The target is a putative transcriptional regulator from Porphyromonas: MTAILQAQSIFLQISDTIKDRILSGEYSADERVPSVRELAEQMEVNPNTAMRAVERLQMEGMIYNKRGLGYFVNPNAREEILASRRKKFVEEVVPALFSEMKLLGIGLDTLQSEWDKQTENNS

The starting antibody Fv, with its heavy (HC) and light (LC) chains each numbered sequentially: VH: QVQLVQSGAEVKKPGASVKVSCKASGYTFTNYDINWVRQAPGQGLEWMGWIDPEFGITNYAQKVQGRVTMTADTSTSTAYMDLRSLRSDDTAVYYCARSGDKDVDDGLHVWGQGTTVTVSS VL: DIVMTQTPLSLSVTPGQPASISCKSSQSLQFSNGNTFLYWYLQKPGQPPQLLIYKVSNRASGVPDRFSGSGSGTDFTLKISRVEAEDVGIYYCMQNLQAPPTFGQGTKVEIK

Structure prediction before any mutation:
Amino acid sequence: MTAILQAQSIFLQISDTIKDRILSGEYSADERVPSVRELAEQMEVNPNTAMRAVERLQMEGMIYNKRGLGYFVNPNAREEILASRRKKFVEEVVPALFSEMKLLGIGLDTLQSEWDKQTENNS
Amino acid sequence: QVQLVQSGAEVKKPGASVKVSCKASGYTFTNYDINWVRQAPGQGLEWMGWIDPEFGITNYAQKVQGRVTMTADTSTSTAYMDLRSLRSDDTAVYYCARSGDKDVDDGLHVWGQGTTVTVSS
Amino acid sequence: DIVMTQTPLSLSVTPGQPASISCKSSQSLQFSNGNTFLYWYLQKPGQPPQLLIYKVSNRASGVPDRFSGSGSGTDFTLKISRVEAEDVGIYYCMQNLQAPPTFGQGTKVEIK
Repeated sequence: MTAILQAQSIFLQISDTIKDRILSGEYSADERVPSVRELAEQMEVNPNTAMRAVERLQMEGMIYNKRGLGYFVNPNAREEILASRRKKFVEEVVPALFSEMKLLGIGLDTLQSEWDKQTENNS
Repeated sequence: QVQLVQSGAEVKKPGASVKVSCKASGYTFTNYDINWVRQAPGQGLEWMGWIDPEFGITNYAQKVQGRVTMTADTSTSTAYMDLRSLRSDDTAVYYCARSGDKDVDDGLHVWGQGTTVTVSS
Repeated sequence: DIVMTQTPLSLSVTPGQPASISCKSSQSLQFSNGNTFLYWYLQKPGQPPQLLIYKVSNRASGVPDRFSGSGSGTDFTLKISRVEAEDVGIYYCMQNLQAPPTFGQGTKVEIK
């Protein structure tokens, strides 16, 4: 399990948090994202760390800047994030999971059982 | 020893482009930002932008936005600043400078020797 | 942009005497995490700038203890307790609380 969850740099964690908020609908298309300073305060990081996260999101096409008005969610961002996350899940998360399951001797029946528990509890 | 070595002096005409190189040694190139700062003759220091060599993330000063491109080649540990559509007021010494640790200290701890760019008609 | 204002712009000092340089910012450089993003550089004649002080009061590696920085909010001071011939040059303050990082105009320090 720990081999699947790896530490990443602080600004990437901030970037992923903002992407999660776009996916969940907390930030909708063309909606304003908190400023660099607001993000730094909310996430308790230095302003330049938050700036790096915002610059990466802009470079990836997740947000766009309106001069003097701040940063806004690109209309296509949710769809692109979802597609990228699904691809990463299949290409990276699943193989890492299977590798760990092989080491631990865990079969697919265990995954099915845990999935059923999770969906029962959430329903 | 940590060192930044820049390319030699350039003389350009208005409208041309210049590309200044900054070769890093003595540290892990991808762990630190490279900033570019210029100094016109007899004037103070003006920040132009930075690049994160690990991820290719850049931030440019508004004054040069649209005319500057900063890149990094991790295989040669070399940063580049390409300034286009040169004007006479771009005449300056151009410095590259390495930041402190990412997420901790954004001071400019190590400086290159500078590259003189002269733009004259 | 945060404007950085230095005073004096020029300073002549007898060797061995103290020097003091003021830097004022157009807004507070203190962030909510307690950090204050104020830096001091020295540019000796014919050389690139070199970092002296980071985050108000911390001396960079190899910087003599006769250099000290202090201040808070918008008002900062660099002090040289005993000026030596090698301290001649132009001193710059810089903020990096928010992009773009900005510098003061510089203070030229000379030996008289």

All structures and binding effects here are model predictions, so experiments might show something different.

Round 1 tries HC D52->W/T58->H/K102->D. HC D52 forms a salt bridge with target R52, HC T58 grazes target E55, and HC K102 rests against target R52 despite their like charges. The variant is predicted to bind worse and is dropped. Its placement is uncertain, but losing the salt bridge plausibly costs more than relieving the repulsion gains.

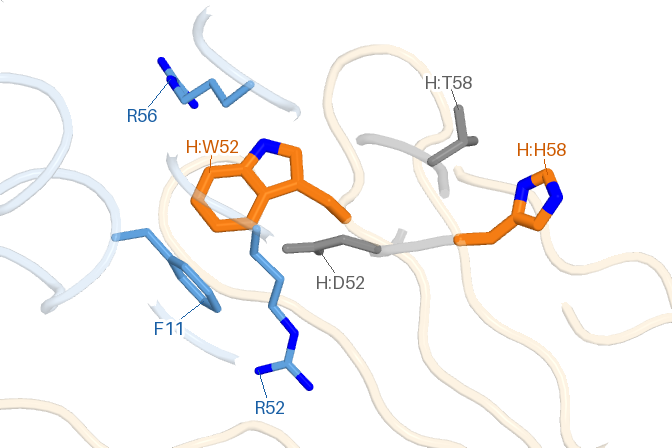
HC D52->W/T58->H beside target F11, R52 and R56, with old side chains gray, new ones orange and target residues blue. Throughout, dashed lines are the polar contacts of just the one model drawn; the description keeps to bonds found in a majority of the models.

Round 2 applies HC F55->L and LC F31->G/N96->I to the starting design. HC F55 lies against target F11 and L12, LC F31 covers target R37, A40, E41 and P47, and LC N96 hydrogen-bonds to target N48. The modelled interaction gets much weaker, so the start is retained. No reliable pose emerges. Glycine may loosen CDR-L1, or isoleucine may suit its polar surroundings poorly.

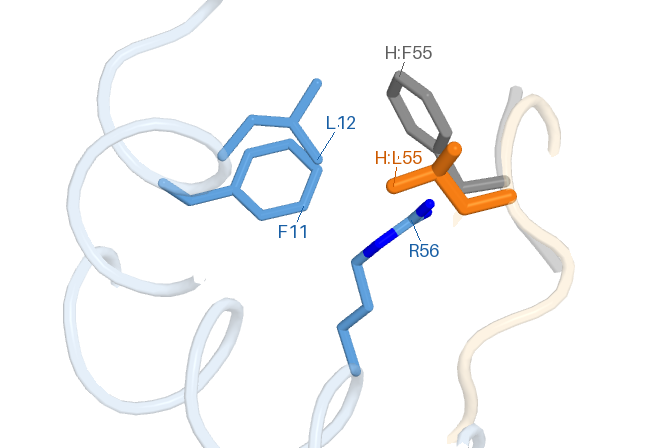
HC F55->L, overlaid on the earlier pose, with target F11, L12 and R56.

Round 3 changes the same three contact residues differently, with HC F55->I and LC F31->T/N96->S. The modelled interface improves, making this the best design so far. HC I55 touches target F11 and R52, LC T31 meets target E41, and LC S96 just reaches target P47. The pose shifts, and HC W50 gains a hydrogen bond to target N48 and packing against N48 and M51. Smaller side chains may let the antibody settle differently, though no single mutation can take the credit.

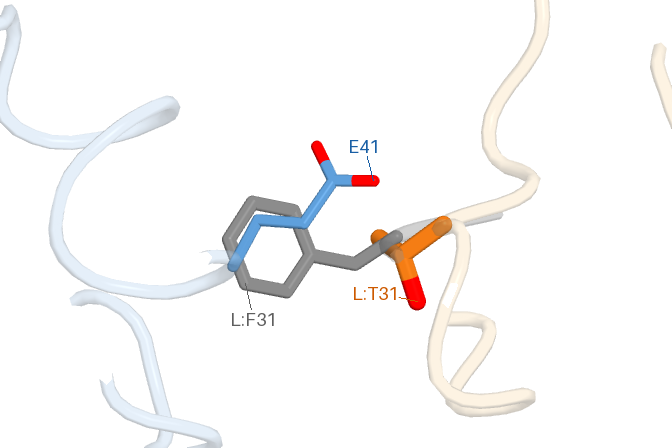
LC F31->T beside target E41, with the two binders superimposed.

Round 4 adds HC W50->S/D106->Q and LC S32->N. HC W50 contacts target N48, M51 and R52, HC D106 hydrogen-bonds to target N46 and N48, and LC S32 hydrogen-bonds to target E41. Together they are predicted to destabilize the complex greatly, and none is kept. The new contacts cannot be assigned, but removing a broad ring while lengthening two hydrogen-bonding side chains probably disturbs several anchors.

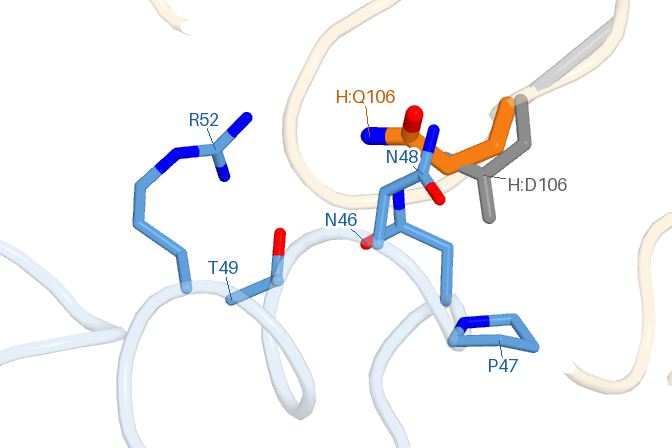
HC D106->Q, overlaid on the earlier pose, with target N46, P47, N48, T49 and R52.

Round 5 tests HC S99->L, at a CDR-H3 residue with no consistent target contact. Predicted binding is far worse, and serine stays. The variant has no dependable pose, and direct contacts do not explain the loss. Leucine might crowd the base of the loop and alter its shape.

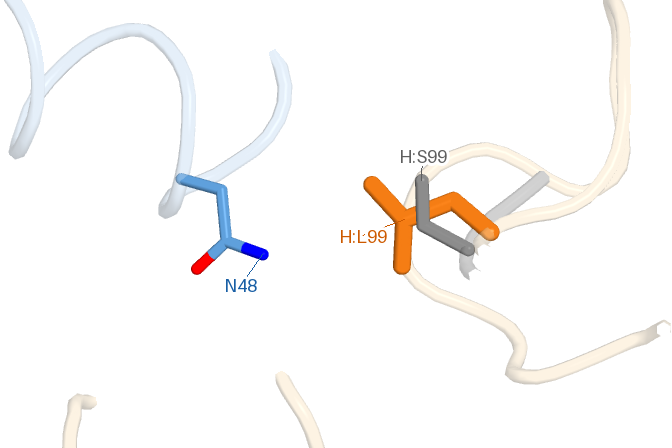
HC S99->L, overlaid on the earlier pose, with target N48.

Round 6 makes HC D106->P alone. This aspartate hydrogen-bonds to target N46 and to both the side chain and backbone of target N48. The modelled interface deteriorates sharply, so the mutation is discarded. Although the resulting geometry is unclear, proline cannot supply those side-chain bonds and may also distort CDR-H3. Alongside round 4, this suggests a need for a short hydrogen-bond acceptor.

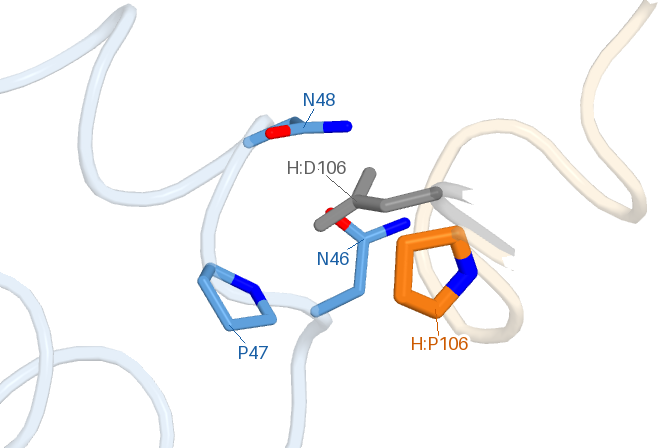
HC D106->P with target N46, P47 and N48.

Round 7 pairs HC D103->N with LC F37->Y. HC D103 touches target I10 and hydrogen-bonds to target T49, while LC F37 sits against target N46 and P47. The modelled interaction gets weaker, and both are set aside. The new residues keep most contacts, but the HC 103 backbone bond to target T49 disappears. LC N33 also loses target E44, and LC Q98 its bond to target R37. Either the missing charge or the added hydroxyl could be responsible.

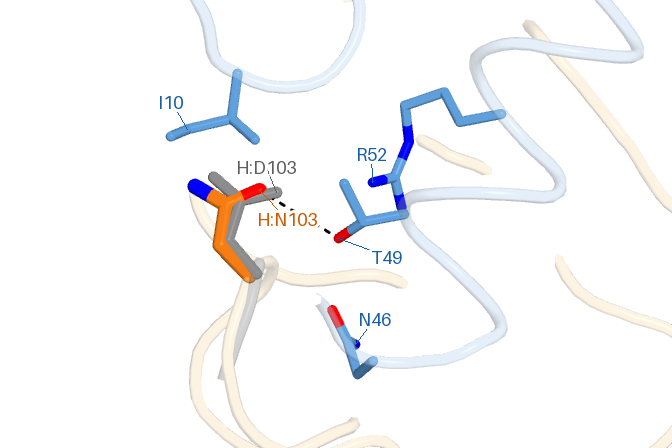
HC D103->N with target I10, N46, T49 and R52.

Round 8 combines HC K102->L/D103->I with LC S96->D. HC K102 lies near the like-charged target R52, HC D103 engages target I10 and T49, and LC S96 brushes target P47. This variant is predicted to bind much worse and is not kept. It cannot be placed reliably. Losing the side-chain bond to target T49, or putting a charge at LC 96, may outweigh any relief from removing the lysine.

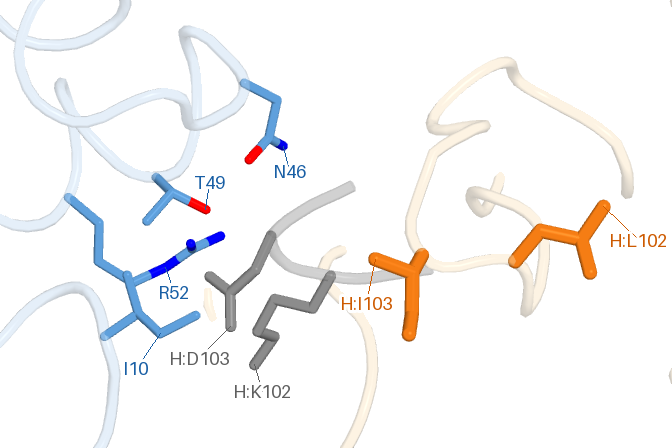
HC K102->L/D103->I, overlaid on the earlier pose, with target I10, N46, T49 and R52.

Round 9 introduces HC D33->Q and LC S96->W, replacing a salt-bridge partner of target R52 and the serine beside target P47. The pair is predicted to destabilize the complex severely and is rejected. With the pose unresolved, likely causes are the lost charge pairing and crowding by tryptophan.

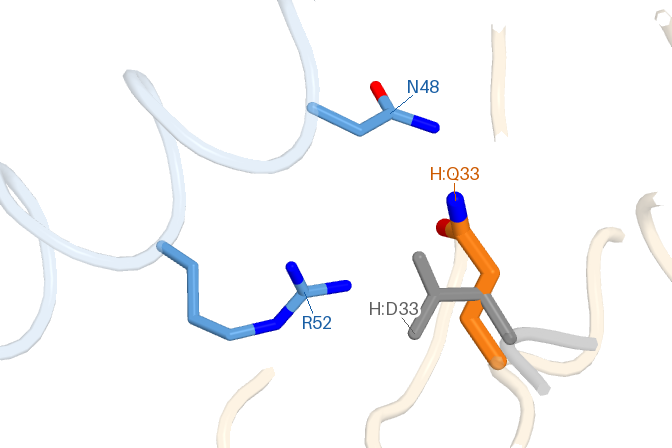
HC D33->Q, overlaid on the earlier pose, with target N48 and R52.

Round 10 tries LC S28->Y, where the serine's backbone hydrogen-bonds to target R37. Predicted binding is essentially unchanged, so serine remains. Tyrosine keeps the bond, and LC Q98 gains packing against target R37. A backbone contact probably depends little on which of these side chains is present.

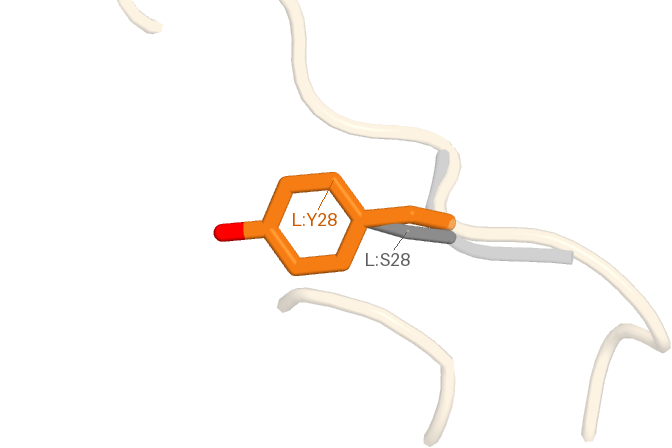
LC S28->Y, with no target residue near enough to be drawn.

Round 11 tests HC W50->S/T58->R with LC S96->V. HC W50 spans target N48, M51 and R52, whereas HC T58 and LC S96 only skim target E55 and P47, respectively. The modelled interaction becomes far weaker, and the set is dropped. No trustworthy arrangement is found. Both variants carrying HC W50->S fare badly, which suggests the ring matters, although neither isolates it.

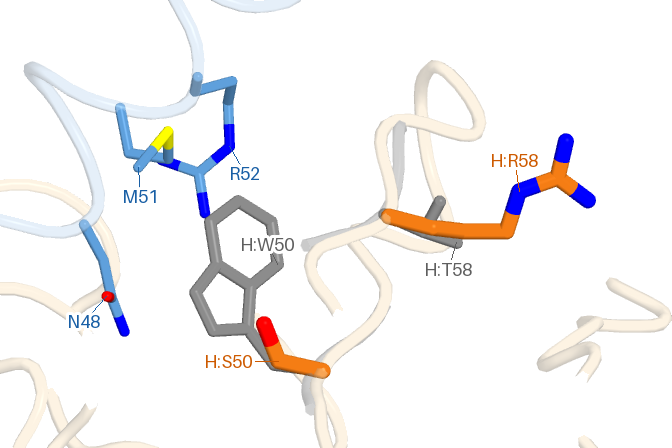
HC W50->S/T58->R, overlaid on the earlier pose, with target N48, M51 and R52.

Round 12 makes LC L97->D in CDR-L3, where leucine leans on target R37. The mutation is predicted to stabilize the complex and joins the best design so far. Aspartate keeps the packing and adds a salt bridge, the likely source of the gain. Target R37 also exchanges hydrogen bonds with LC Q27, S28 and Q98 for one with the LC Q30 backbone, and now packs against LC Q98.

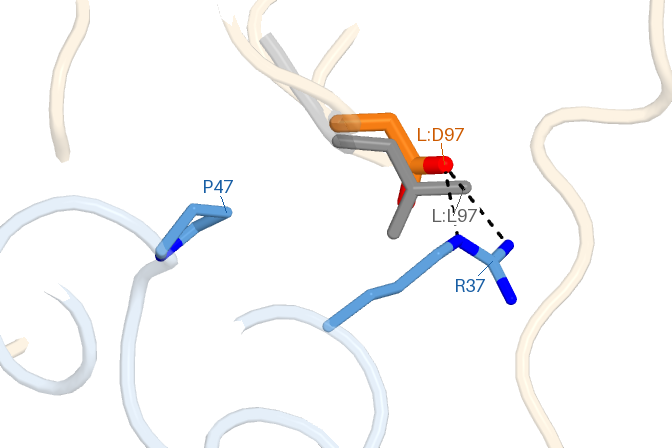
LC L97->D with target R37 and P47.

Round 13 combines HC I55->F with LC T31->Q. The isoleucine contacts target F11 and R52, and the threonine target E41. The variant is predicted to bind better, and both mutations carry forward. HC F55 meets target F11, while LC Q31 packs against target E41 and LC S32 ceases to. HC I57 gains contact with target F11, and HC N59 a hydrogen bond to target E55. Aromatic packing may seat CDR-H2 better, but the glutamine's share cannot be separated.

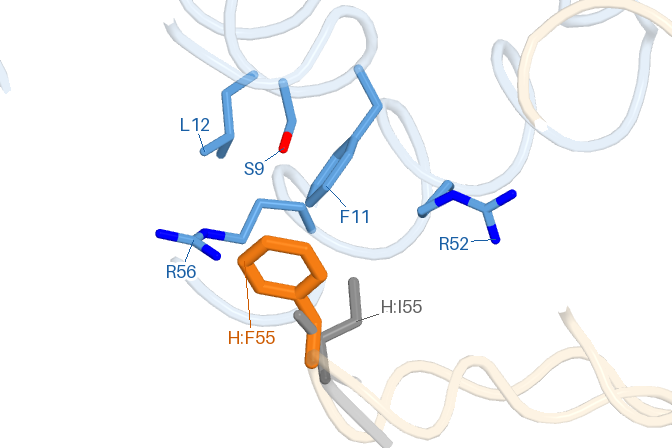
HC I55->F with target S9, F11, L12, R52 and R56.

Round 14 applies HC D33->G and LC D97->R to aspartates that form salt bridges with target R52 and R37, respectively. The modelled interface deteriorates greatly, and neither is adopted. The binding mode is undetermined, but both charge pairs are removed, and the new arginine probably repels target R37.

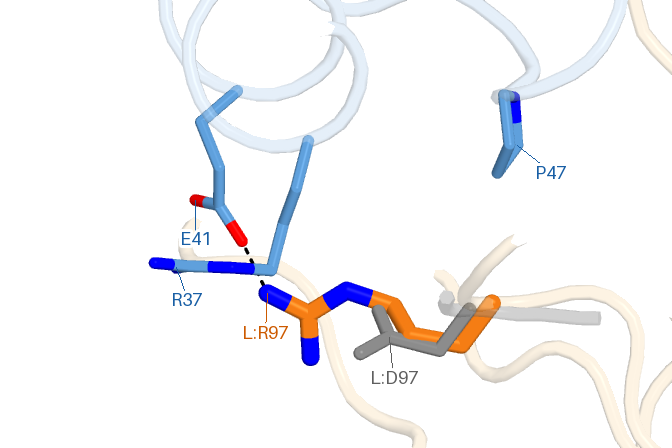
LC D97->R with target R37, E41 and P47.

The best design overall comes from round 13. It differs from the start by LC F31->Q/N96->S/L97->D and is predicted to bind far better, with a confidently modelled interface.

Its sequence: VH: QVQLVQSGAEVKKPGASVKVSCKASGYTFTNYDINWVRQAPGQGLEWMGWIDPEFGITNYAQKVQGRVTMTADTSTSTAYMDLRSLRSDDTAVYYCARSGDKDVDDGLHVWGQGTTVTVSS VL: DIVMTQTPLSLSVTPGQPASISCKSSQSLQQSNGNTFLYWYLQKPGQPPQLLIYKVSNRASGVPDRFSGSGSGTDFTLKISRVEAEDVGIYYCMQSDQAPPTFGQGTKVEIK

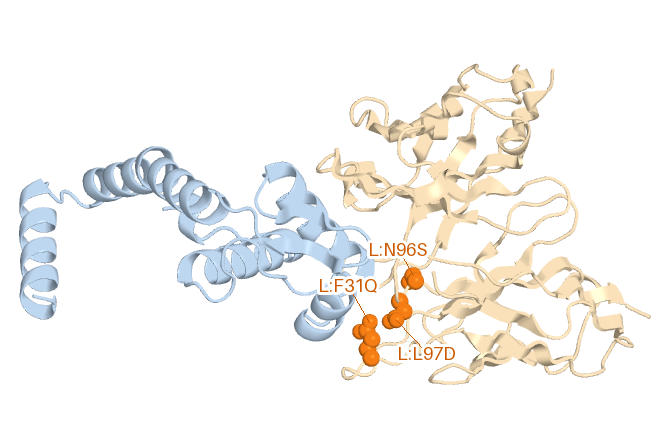
The whole final complex, with the target pale blue, the binder pale orange and side chains that differ from the start as orange spheres.

Against this target, the predictions favor acidic side chains facing its helical arginines: HC D33 and D52 for target R52, and LC D97 for target R37. They also favor aspartates at HC 103 and 106 for hydrogen bonds to target N46, N48 and T49. Packing comes from HC W50 across target N48, M51 and R52, from HC F55 and I57 at target F11, and from LC F37 at target N46 and P47. Polar LC Q31 and S32 suit the surface around target E41.

The predictions argue against removing those aspartates or the HC W50 ring, and against leucine at HC 99 or proline at HC 106. Small serine also appears preferable at LC 96. The preferences at HC 99, HC 106 and LC 97 rest on single mutations, while the others are inferred from combined changes and modelled contacts.